Sequence changes in a minibinder against a TlpA family protein

The starting design was a 67-residue minibinder for a TlpA disulfide reductase family protein from Acidocella sp., and it had no reliably modelled position on that target. All structures and binding outcomes described here were computed, and none was measured. Each mutant was compared with the parent, meaning the best design up to that point.

Target sequence: MSALGNRAWADEALIGADQAWGQLNPPLPLKGLKFFHPDGTPGSLDEFAGRVVVVNLWATWCPSCKIELPSLNRLAARIKPFGGVVLAISIDDQGMDAVAPFIKAHGYQNLHVATDADGADLDLLGADGIPATVVLRPDGRAVVALEGGADWDTDAVVAFLQKLAGPQKAPVASKSVQGV

Starting binder sequence: QLSPEERERLERAYREFIEKMAERGFRIIIIFDDDLERLEAMFRAFGGKDEEAQEIFRKFMKEIRSQ

Computed backbone of the complex, before any changes:
């Protein structure tokens, strides 16, 4: 099943929306996202619960990825104060053997680096190629996906991600606040 | 809940928006946001200075807001 032409994605956006007009398109949970930490242990999006996550699929051999990566690294620093993270998932089939020296050589220390050597996440997202980016809300639901490169280190992108993060309230029981 | 007619209209508007953006080389895969201000912020972040893309987006937002 092609993830970008993913029938389930498009059908979910159109079929399940029996809601008020402003709720036309509830964010989809990105449950199938697969990645491994640099030490080879499996990762999970649950590790980022409560944070805005910019998931970026890339590879060391991808020219468009290499053009945008410096701006992604700078974005990662800019969104960190409100809990944002750039999860940079490489699809290099050599895994960290290719990725580690590349990251070190370029000084991309702000990226949260991970791998998906099988390229499974490309199929999940239905992307025809890389770079591919998905922005996740603090609840882990995808709100936008973009295929192709972008200039990430802009005030507009930071403002967008900050709005998604919102005022992070401690998880108190959803109390009814009277008068306030 | 949306009436069947309202849902069909919005689904058509969404499909048209996605198709038109793709014609301009914008591969926008998912635009899911119940907060229209965040949706506008997303487009400002990624839509760039392409005037045709801006017009396509404005038409889409007009359809969304005309309820």
């Amino acid at each position: 099943m092609s993830a970008l032409g993913n029938r389930a994605w498009a059908d979910e956006a159109l079929i399940g929306a029996d809601q008020a007009w402003g709720q036309l398109n509830p964010p989809l949970p990105l449950k199938g996202l697969k990645f491994f930490h640099p030490d080879g242990t499996p990762g999970s999006l649950d590790e980022f619960a409560g944070r805005v996550v910019v998931v970026n699929l890339w590879a060391t051999w991808c020219p468009s990825c290499k053009i945008e990566l410096p701006s992604l690294n700078r974005l990662a620093a800019r969104i960190k104060p409100f809990g944002g993270v750039v999860l940079a998932i490489s699809i290099d089939d050599q895994g960290m053997d290719a990725v580690a020296p590349f990251i070190k050589a370029h000084g991309y220390q702000n990226l949260h680096v991970a791998t998906d050597a099988d390229g499974a996440d490309l199929d999940l997202l239905g992307a025809d190629g890389i770079p591919a980016t998905v922005v996740l809300r603090p609840d882990g639901r995808a709100v936008v996906a973009l295929e192709g490169g972008a200039d990430w280190d802009t005030d507009a992108v930071v403002a967008f991600l900050q709005k998604l993060a919102g005022p992070q309230k401690a998880p108190v029981a959803s109390k009814s606040v009277q008068g306030v | 809940q949306l009436s069947p007619e309202e849902r069909e209209r919005l689904e058509r508007a969404y499909r048209e928006f996605i198709e038109k953006m793709a014609e301009r080389g914008f591969r926008i895969i998912i635009i899911f946001d119940d907060d229209l201000e965040r949706l506008e912020a997303m487009f400002r972040a990624f839509g760039g200075k392409d005037e045709e893309a801006q017009e396509i987006f404005r038409k889409f937002m007009k359809e969304i807001r005309s309820q």

E11R, in the binder's first helix, was predicted to be harmless, with no real gain. The new arginine lay against target Leu24, but Glu11 had no dependable pose to compare it with. Reversing the charge here made little difference, and the swap was dropped.

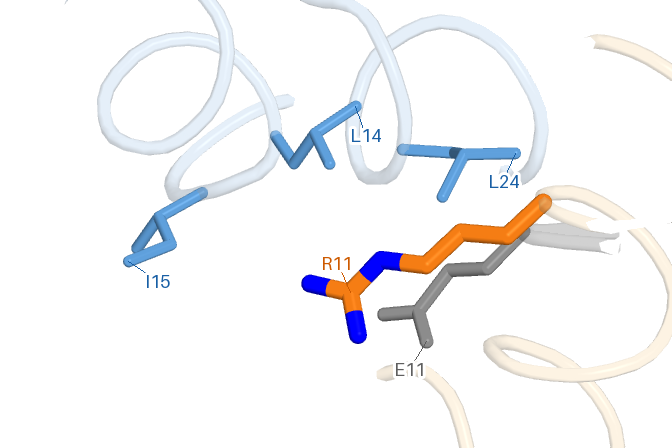
E11R near target Leu14, Ile15 and Leu24, with the old side chain in gray, the new one in orange and target residues in blue. Throughout, dashed lines are the polar contacts of just the one model drawn; only those that persist from model to model count as bonds in the text.

I31V, in the binder's strand, was predicted to stabilize the complex, and this mutant became the parent. The design now had a credible pose, in which Val31 just brushed target Trp21, Asn25 and Val143. Valine keeps the branching that suits a strand with one carbon fewer, which may have eased the fit, though such light contacts explained little.

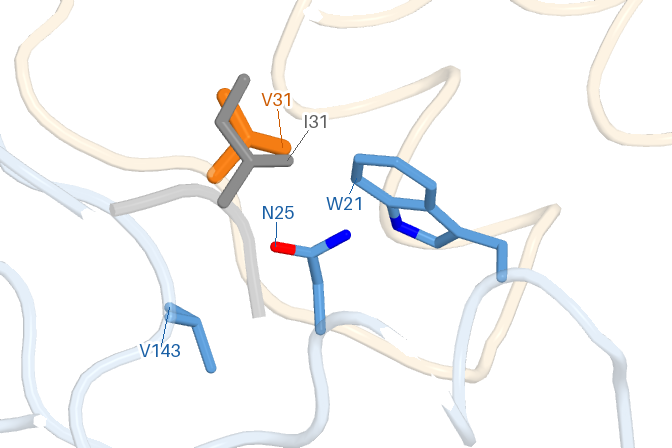
I31V with target Trp21, Asn25 and Val143.

The Y14L mutant was expected to be a weaker binder and was discarded. Tyr14, in the first helix, had rested against target Trp21, whereas the leucine version could not be placed with confidence. A broad aromatic ring probably covers tryptophan better than a small branched side chain does.

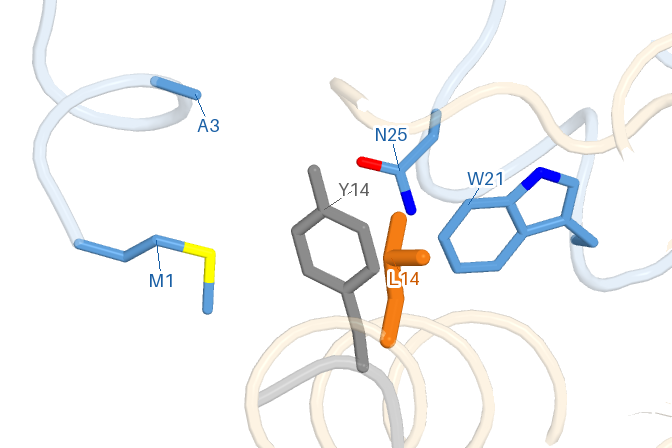
Y14L laid onto the parent's pose, with target Trp21 and Asn25 among the residues drawn.

I30G and F32Y, made together in the strand and the loop after it, were predicted to be helpful, and both were kept. Gly30 gave up the isoleucine's packing on target Trp9 and Ala145 but retained the backbone hydrogen bond to Ala145. Tyr32 left target Trp9, Asn25, Pro26 and Pro27, stayed with Leu28 and Val143, including the backbone bond to Val143, and reached Ala142 and Val144.

Next door, binder Asp33 gained a salt bridge to target Arg137 and a backbone bond to Val143, while binder Arg38 and Ala41 came off target Lys163 and Phe160, respectively. The pairing with the target's strand may have improved, but neither swap could be credited alone.

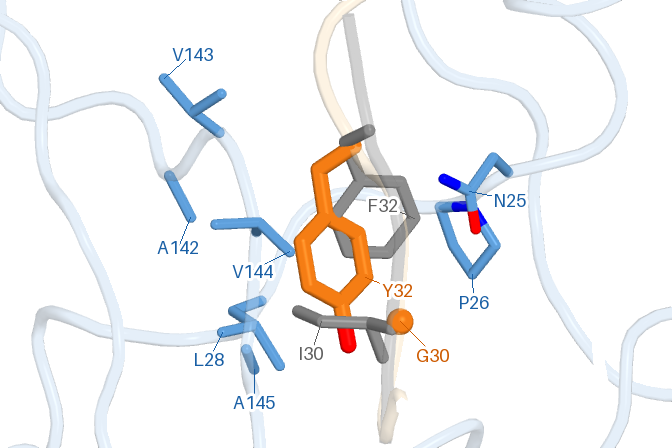
I30G and F32Y with target Asn25, Pro26, Leu28 and Ala142 through Ala145.

With F26R, in the loop before the strand, the design was predicted to bind better, giving a new parent. Neither side chain had a lasting contact with the target. The pose moved, however, returning binder Arg38 to target Lys163 and Ala41 to Phe160, while Asp33 lost its backbone bond to Val143. The benefit was presumably indirect, perhaps because a charged residue suited this loop better than a hydrophobic ring.

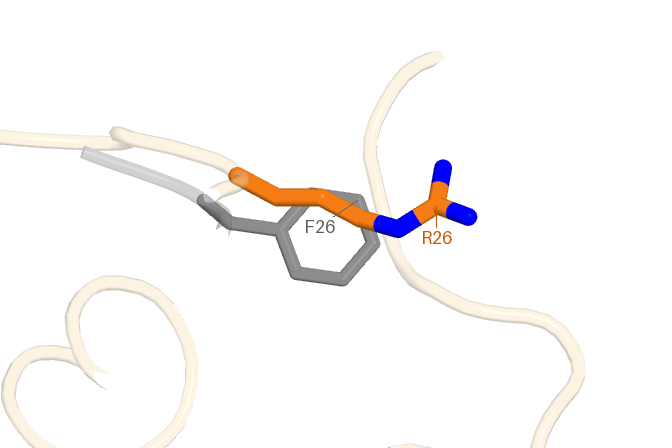
F26R, with no target residue near enough to be drawn.

R15I, in the first helix, was predicted to destabilize the complex severely and was rejected. Arg15 had made no consistent contact with the target, yet the mutant had no dependable pose. The contacts offered no explanation, although isoleucine's lower preference for helices might have contributed.

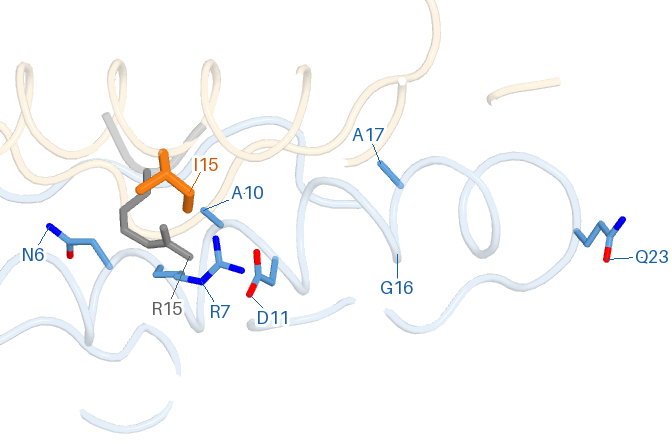
R15I with nearby target residues including Arg7, Asp11 and Gln23.

E37D, in the second helix, was predicted to be very harmful and was not kept. Glu37 had both packed against target Lys163 and formed a salt bridge with it, whereas Asp37 only grazed it. The binder moved, bringing Tyr32 onto target Ile15 but separating Val31 from Trp21, Tyr32 from Val144 and Asp33 from Arg137. Since the charge was unchanged, the glutamate's extra reach probably mattered.

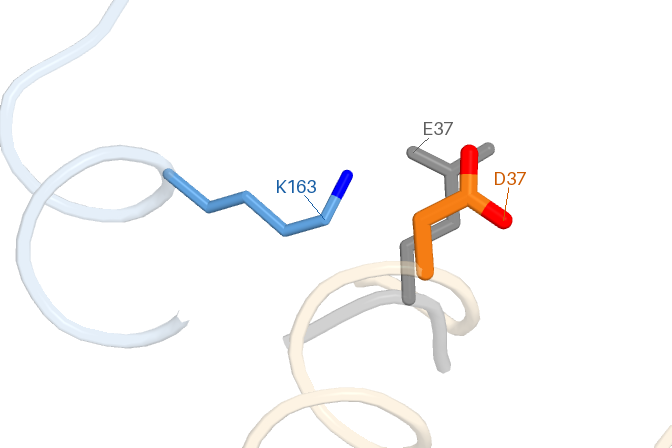
E37D with target Lys163.

The D33K mutant was expected to be a much weaker binder, so the parent stayed. Asp33, in the loop after the strand, had paired with target Arg137 and packed on Val143. With lysine there, no trustworthy pose emerged. Putting a positive charge opposite the arginine probably turned attraction into repulsion.

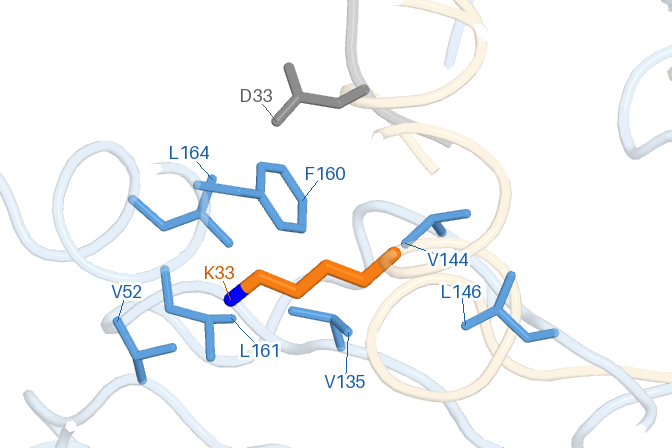
D33K laid onto the parent's pose, with target Val144, Phe160 and Leu164 among the residues drawn.

D33E was predicted to be harmless, binding about as well as the parent, and was not adopted. Glu33 lost the salt bridge to target Arg137 but still packed on Val143, and it made hydrogen bonds involving the backbone with Val143 and Trp21. In the altered pose, binder Glu37 no longer packed on target Lys163. The gains and losses appeared to cancel.

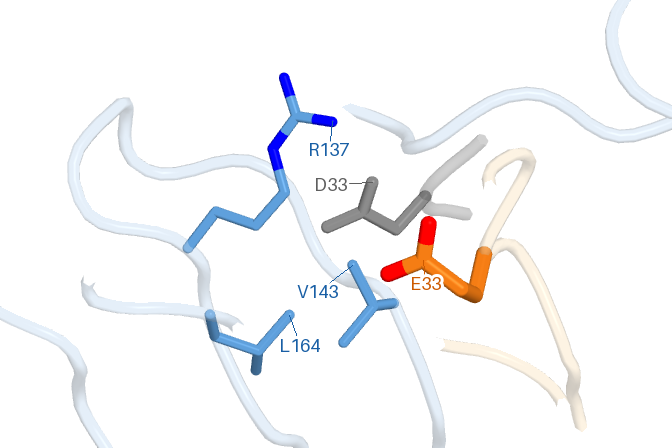
D33E with target Arg137, Val143 and Leu164.

M42L and A45G, both in the second helix, were together predicted to bind worse, and neither was retained. Leu42 met target Val144 and Phe160 just as the methionine had. Ala45 had nestled against target Ala156, Val157 and Phe160, but Gly45 only skimmed the first two. As the pose shifted, binder Tyr14 reached target Leu24, Tyr32 hydrogen-bonded to the Pro26 backbone and Asp33 regained its backbone bond to Val143, while Glu37 stopped packing on Lys163. Glycine removes a methyl group and tends to loosen helices, making it the likelier cause, but the swaps were not tested separately.

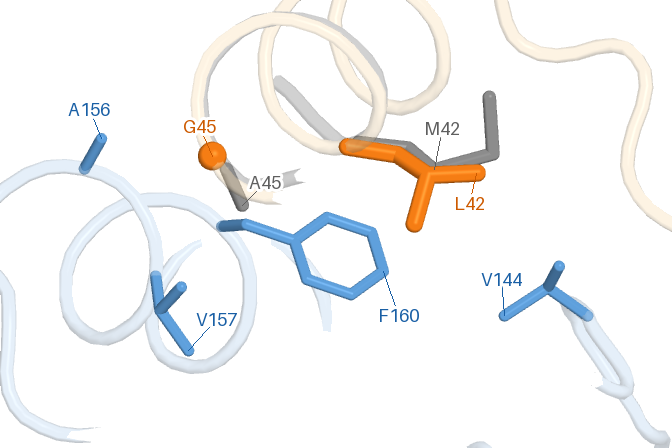
M42L and A45G with target Val144, Ala156, Val157 and Phe160.

L10I, in the first helix, was predicted to leave binding about the same and was set aside. Leu10 had no persistent target contact in this parent, and Ile10 only brushed target Ala20. Exchanging similarly sized hydrophobic residues at the fringe of the interface apparently mattered little.

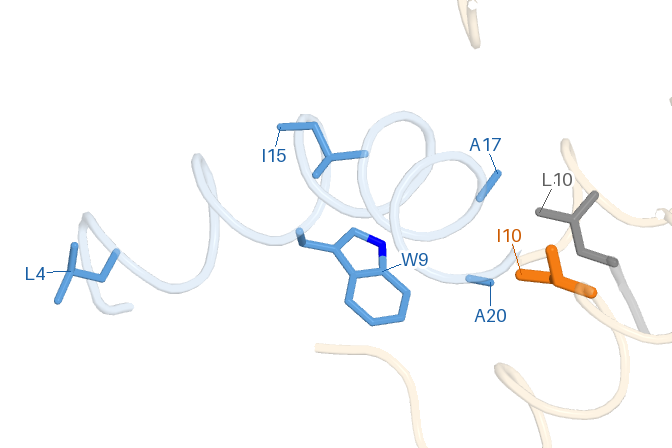
L10I with target Leu4, Trp9, Ile15, Ala17 and Ala20.

Combining L10R with R27Y was predicted to destabilize the complex greatly, and the pair was discarded. Leu10 had not been steadily touching the target, but Arg27, just before the strand, had held target Glu147 through packing, a salt bridge and a backbone hydrogen bond. The mutant could not be docked reliably. Tyrosine cannot supply that salt bridge, which is a plausible cause, though the new charge at position 10 may also have hurt.

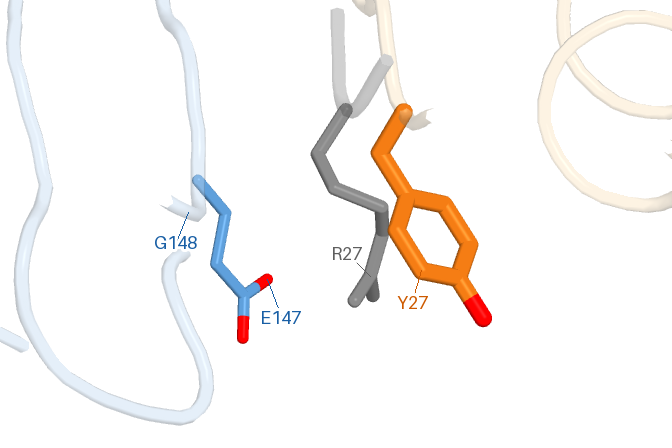
R27Y in the double mutant, laid onto the parent's pose, with target Glu147 and Gly148.

Y14Q was predicted to be harmful and was dropped. In this parent Tyr14 touched target Trp21 only lightly, and Gln14 made no lasting contact at all. The binder shifted, with Ile28 leaving target Leu146, Val31 leaving Trp21 and Asp33 losing its salt bridge to Arg137. Taken with Y14L, this suggested that the aromatic ring helped to position the binder.

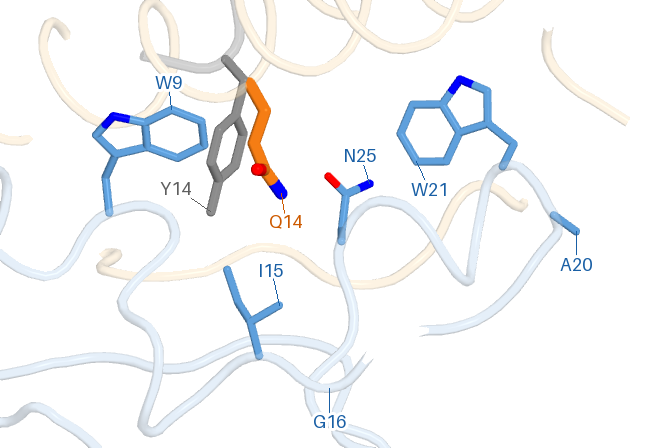
Y14Q with target Trp9, Ala20 and Trp21 among the residues drawn.

The D34E mutant was predicted to bind far worse and was rejected. Neither acid at this loop position had a steady target partner, but the pose changed, taking binder Ile28 off target Leu146, Arg38 off Lys163 and Phe46 off Val157. Aspartate often supports tight turns and helix starts, so the swap may have disturbed the loop leading into the second helix.

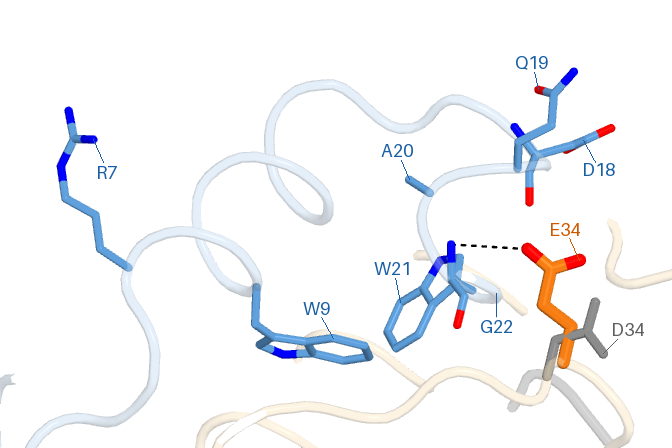
D34E with nearby target residues including Arg7, Trp9 and Asp18 through Gly22.

E11D was expected to give a stronger binder, and it was carried into the parent. Glu11 had no regular target contact, and Asp11 made only a glancing one with target Leu24. That hardly accounted for the gain, particularly as arginine had packed on Leu24 in the starting background without benefit.

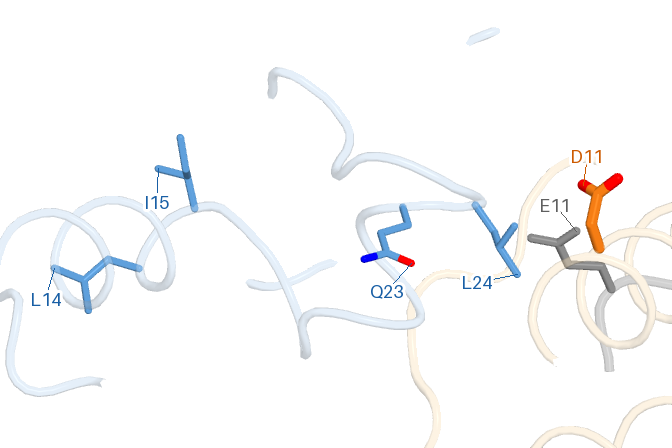
E11D with target Leu14, Ile15, Gln23 and Leu24.

A41D, in the second helix, was predicted to be highly harmful and was not kept. Like the alanine, Asp41 packed on target Phe160 and Lys163, and it added a salt bridge to the lysine. But the binder moved, Glu37 and Arg38 both lost their packing on Lys163, and Val31 left target Trp21. A carboxylate pressed against a phenyl ring, and competing with Glu37, probably cost more than the new bridge returned.

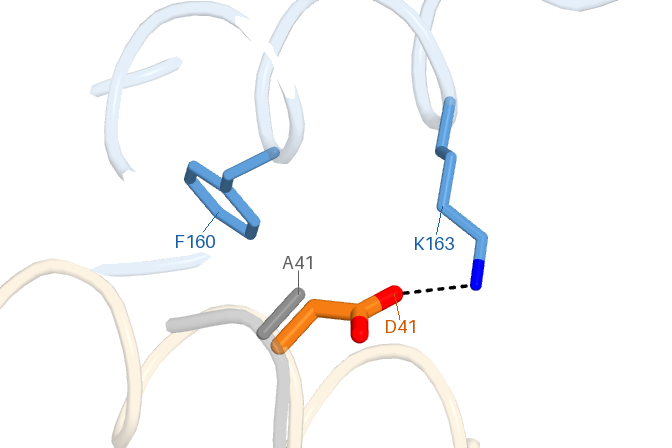
A41D with target Phe160 and Lys163.

With I18M, in the first helix, the design was predicted to bind much worse, and the parent was unchanged. Neither residue consistently touched the target, and the only contact lost was between binder Val31 and target Trp21. Altered packing within the binder was a possible cause, but the contacts did not explain so large an effect.

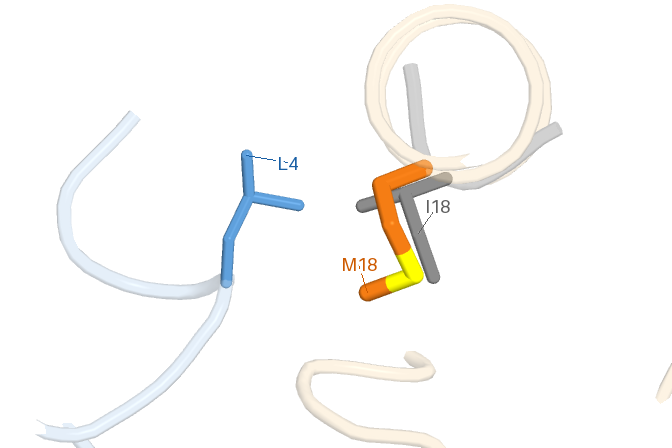
I18M with target Leu4.

D33E, repeated on the parent that now carried Asp11, was predicted to destabilize the complex badly and was rejected. The salt bridge to target Arg137 was lost again, and this time Glu33 only grazed Val143 and Leu164, without the hydrogen bonds seen before. In the shifted pose, binder Tyr32 left target Val144 and met Gln19. The earlier tolerance of glutamate may therefore have depended on compensating contacts that did not form here.

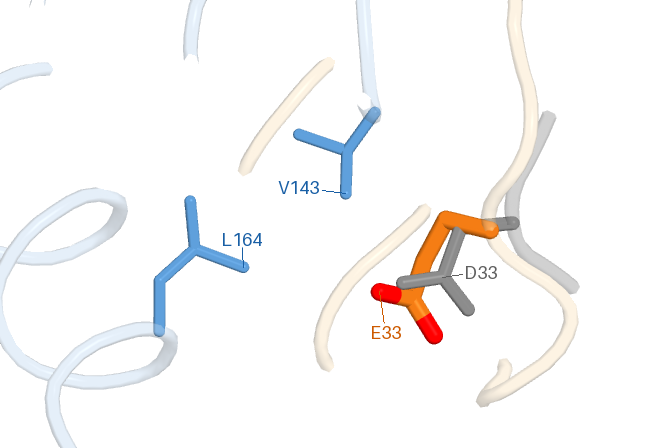
D33E with the parent laid onto the mutant's pose, showing target Val143 and Leu164.

The best design overall carried E11D, F26R, I30G, I31V and F32Y. It was predicted to bind far better than the starting design, and its interface was modelled with confidence.

Final binder sequence: QLSPEERERLDRAYREFIEKMAERGRRIIGVYDDDLERLEAMFRAFGGKDEEAQEIFRKFMKEIRSQ

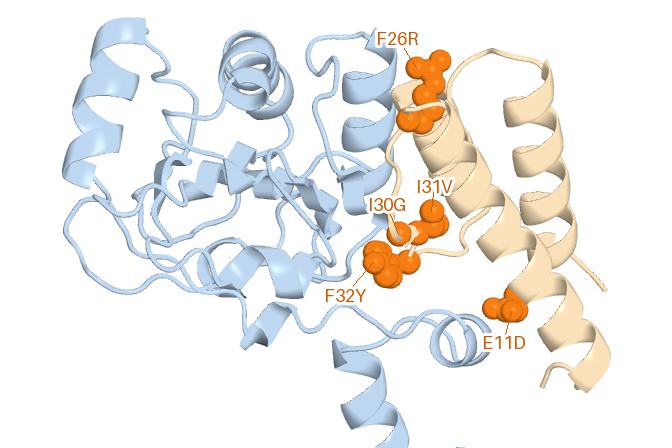
The final complex, with the target in pale blue, the binder in pale orange and the side chains that differ from the start as orange spheres.

The predictions favored a binder that paired its backbone with the target's strand, through Arg27 to target Glu147, Ile29 and Gly30 to Ala145, and Tyr32 to Val143. Hydrophobic side chains backed this up, with binder Ile29 on target Ala127 and Ala145 through Glu147, and the Tyr32 ring on Ala142 through Val144. Target Trp21 was covered by binder Leu10, Tyr14, Val31 and Phe60, with an aromatic ring preferred at 14 and valine over isoleucine at 31.

Along the second helix, the models favored small nonpolar residues at 41 and 45 against the target helix bearing Ala156, Val157 and Phe160. Larger hydrophobic ones filled in beside them, with binder Met42 on target Val144 and Phe160, and Phe46 on Leu146, Trp152, Val157 and Phe160. Acids needed the proper length, aspartate at 33 for target Arg137 and glutamate at 37 for Lys163. Binder Arg38 packed on target Lys163 and Leu164, though its charge lay close to the like charge of Arg137.

The predictions argued against a positive charge at 33, an acid at 41, a shorter acid at 37 and leucine or glutamine at 14. Losing Arg27 or Ala45 was also suspect, although each was changed only in a double mutant. Positions without steady target contact needed care too, since Arg26 and Asp11 were favored, while even conservative swaps at Ile18 and Asp34, like isoleucine in place of Arg15, were predicted to be very harmful.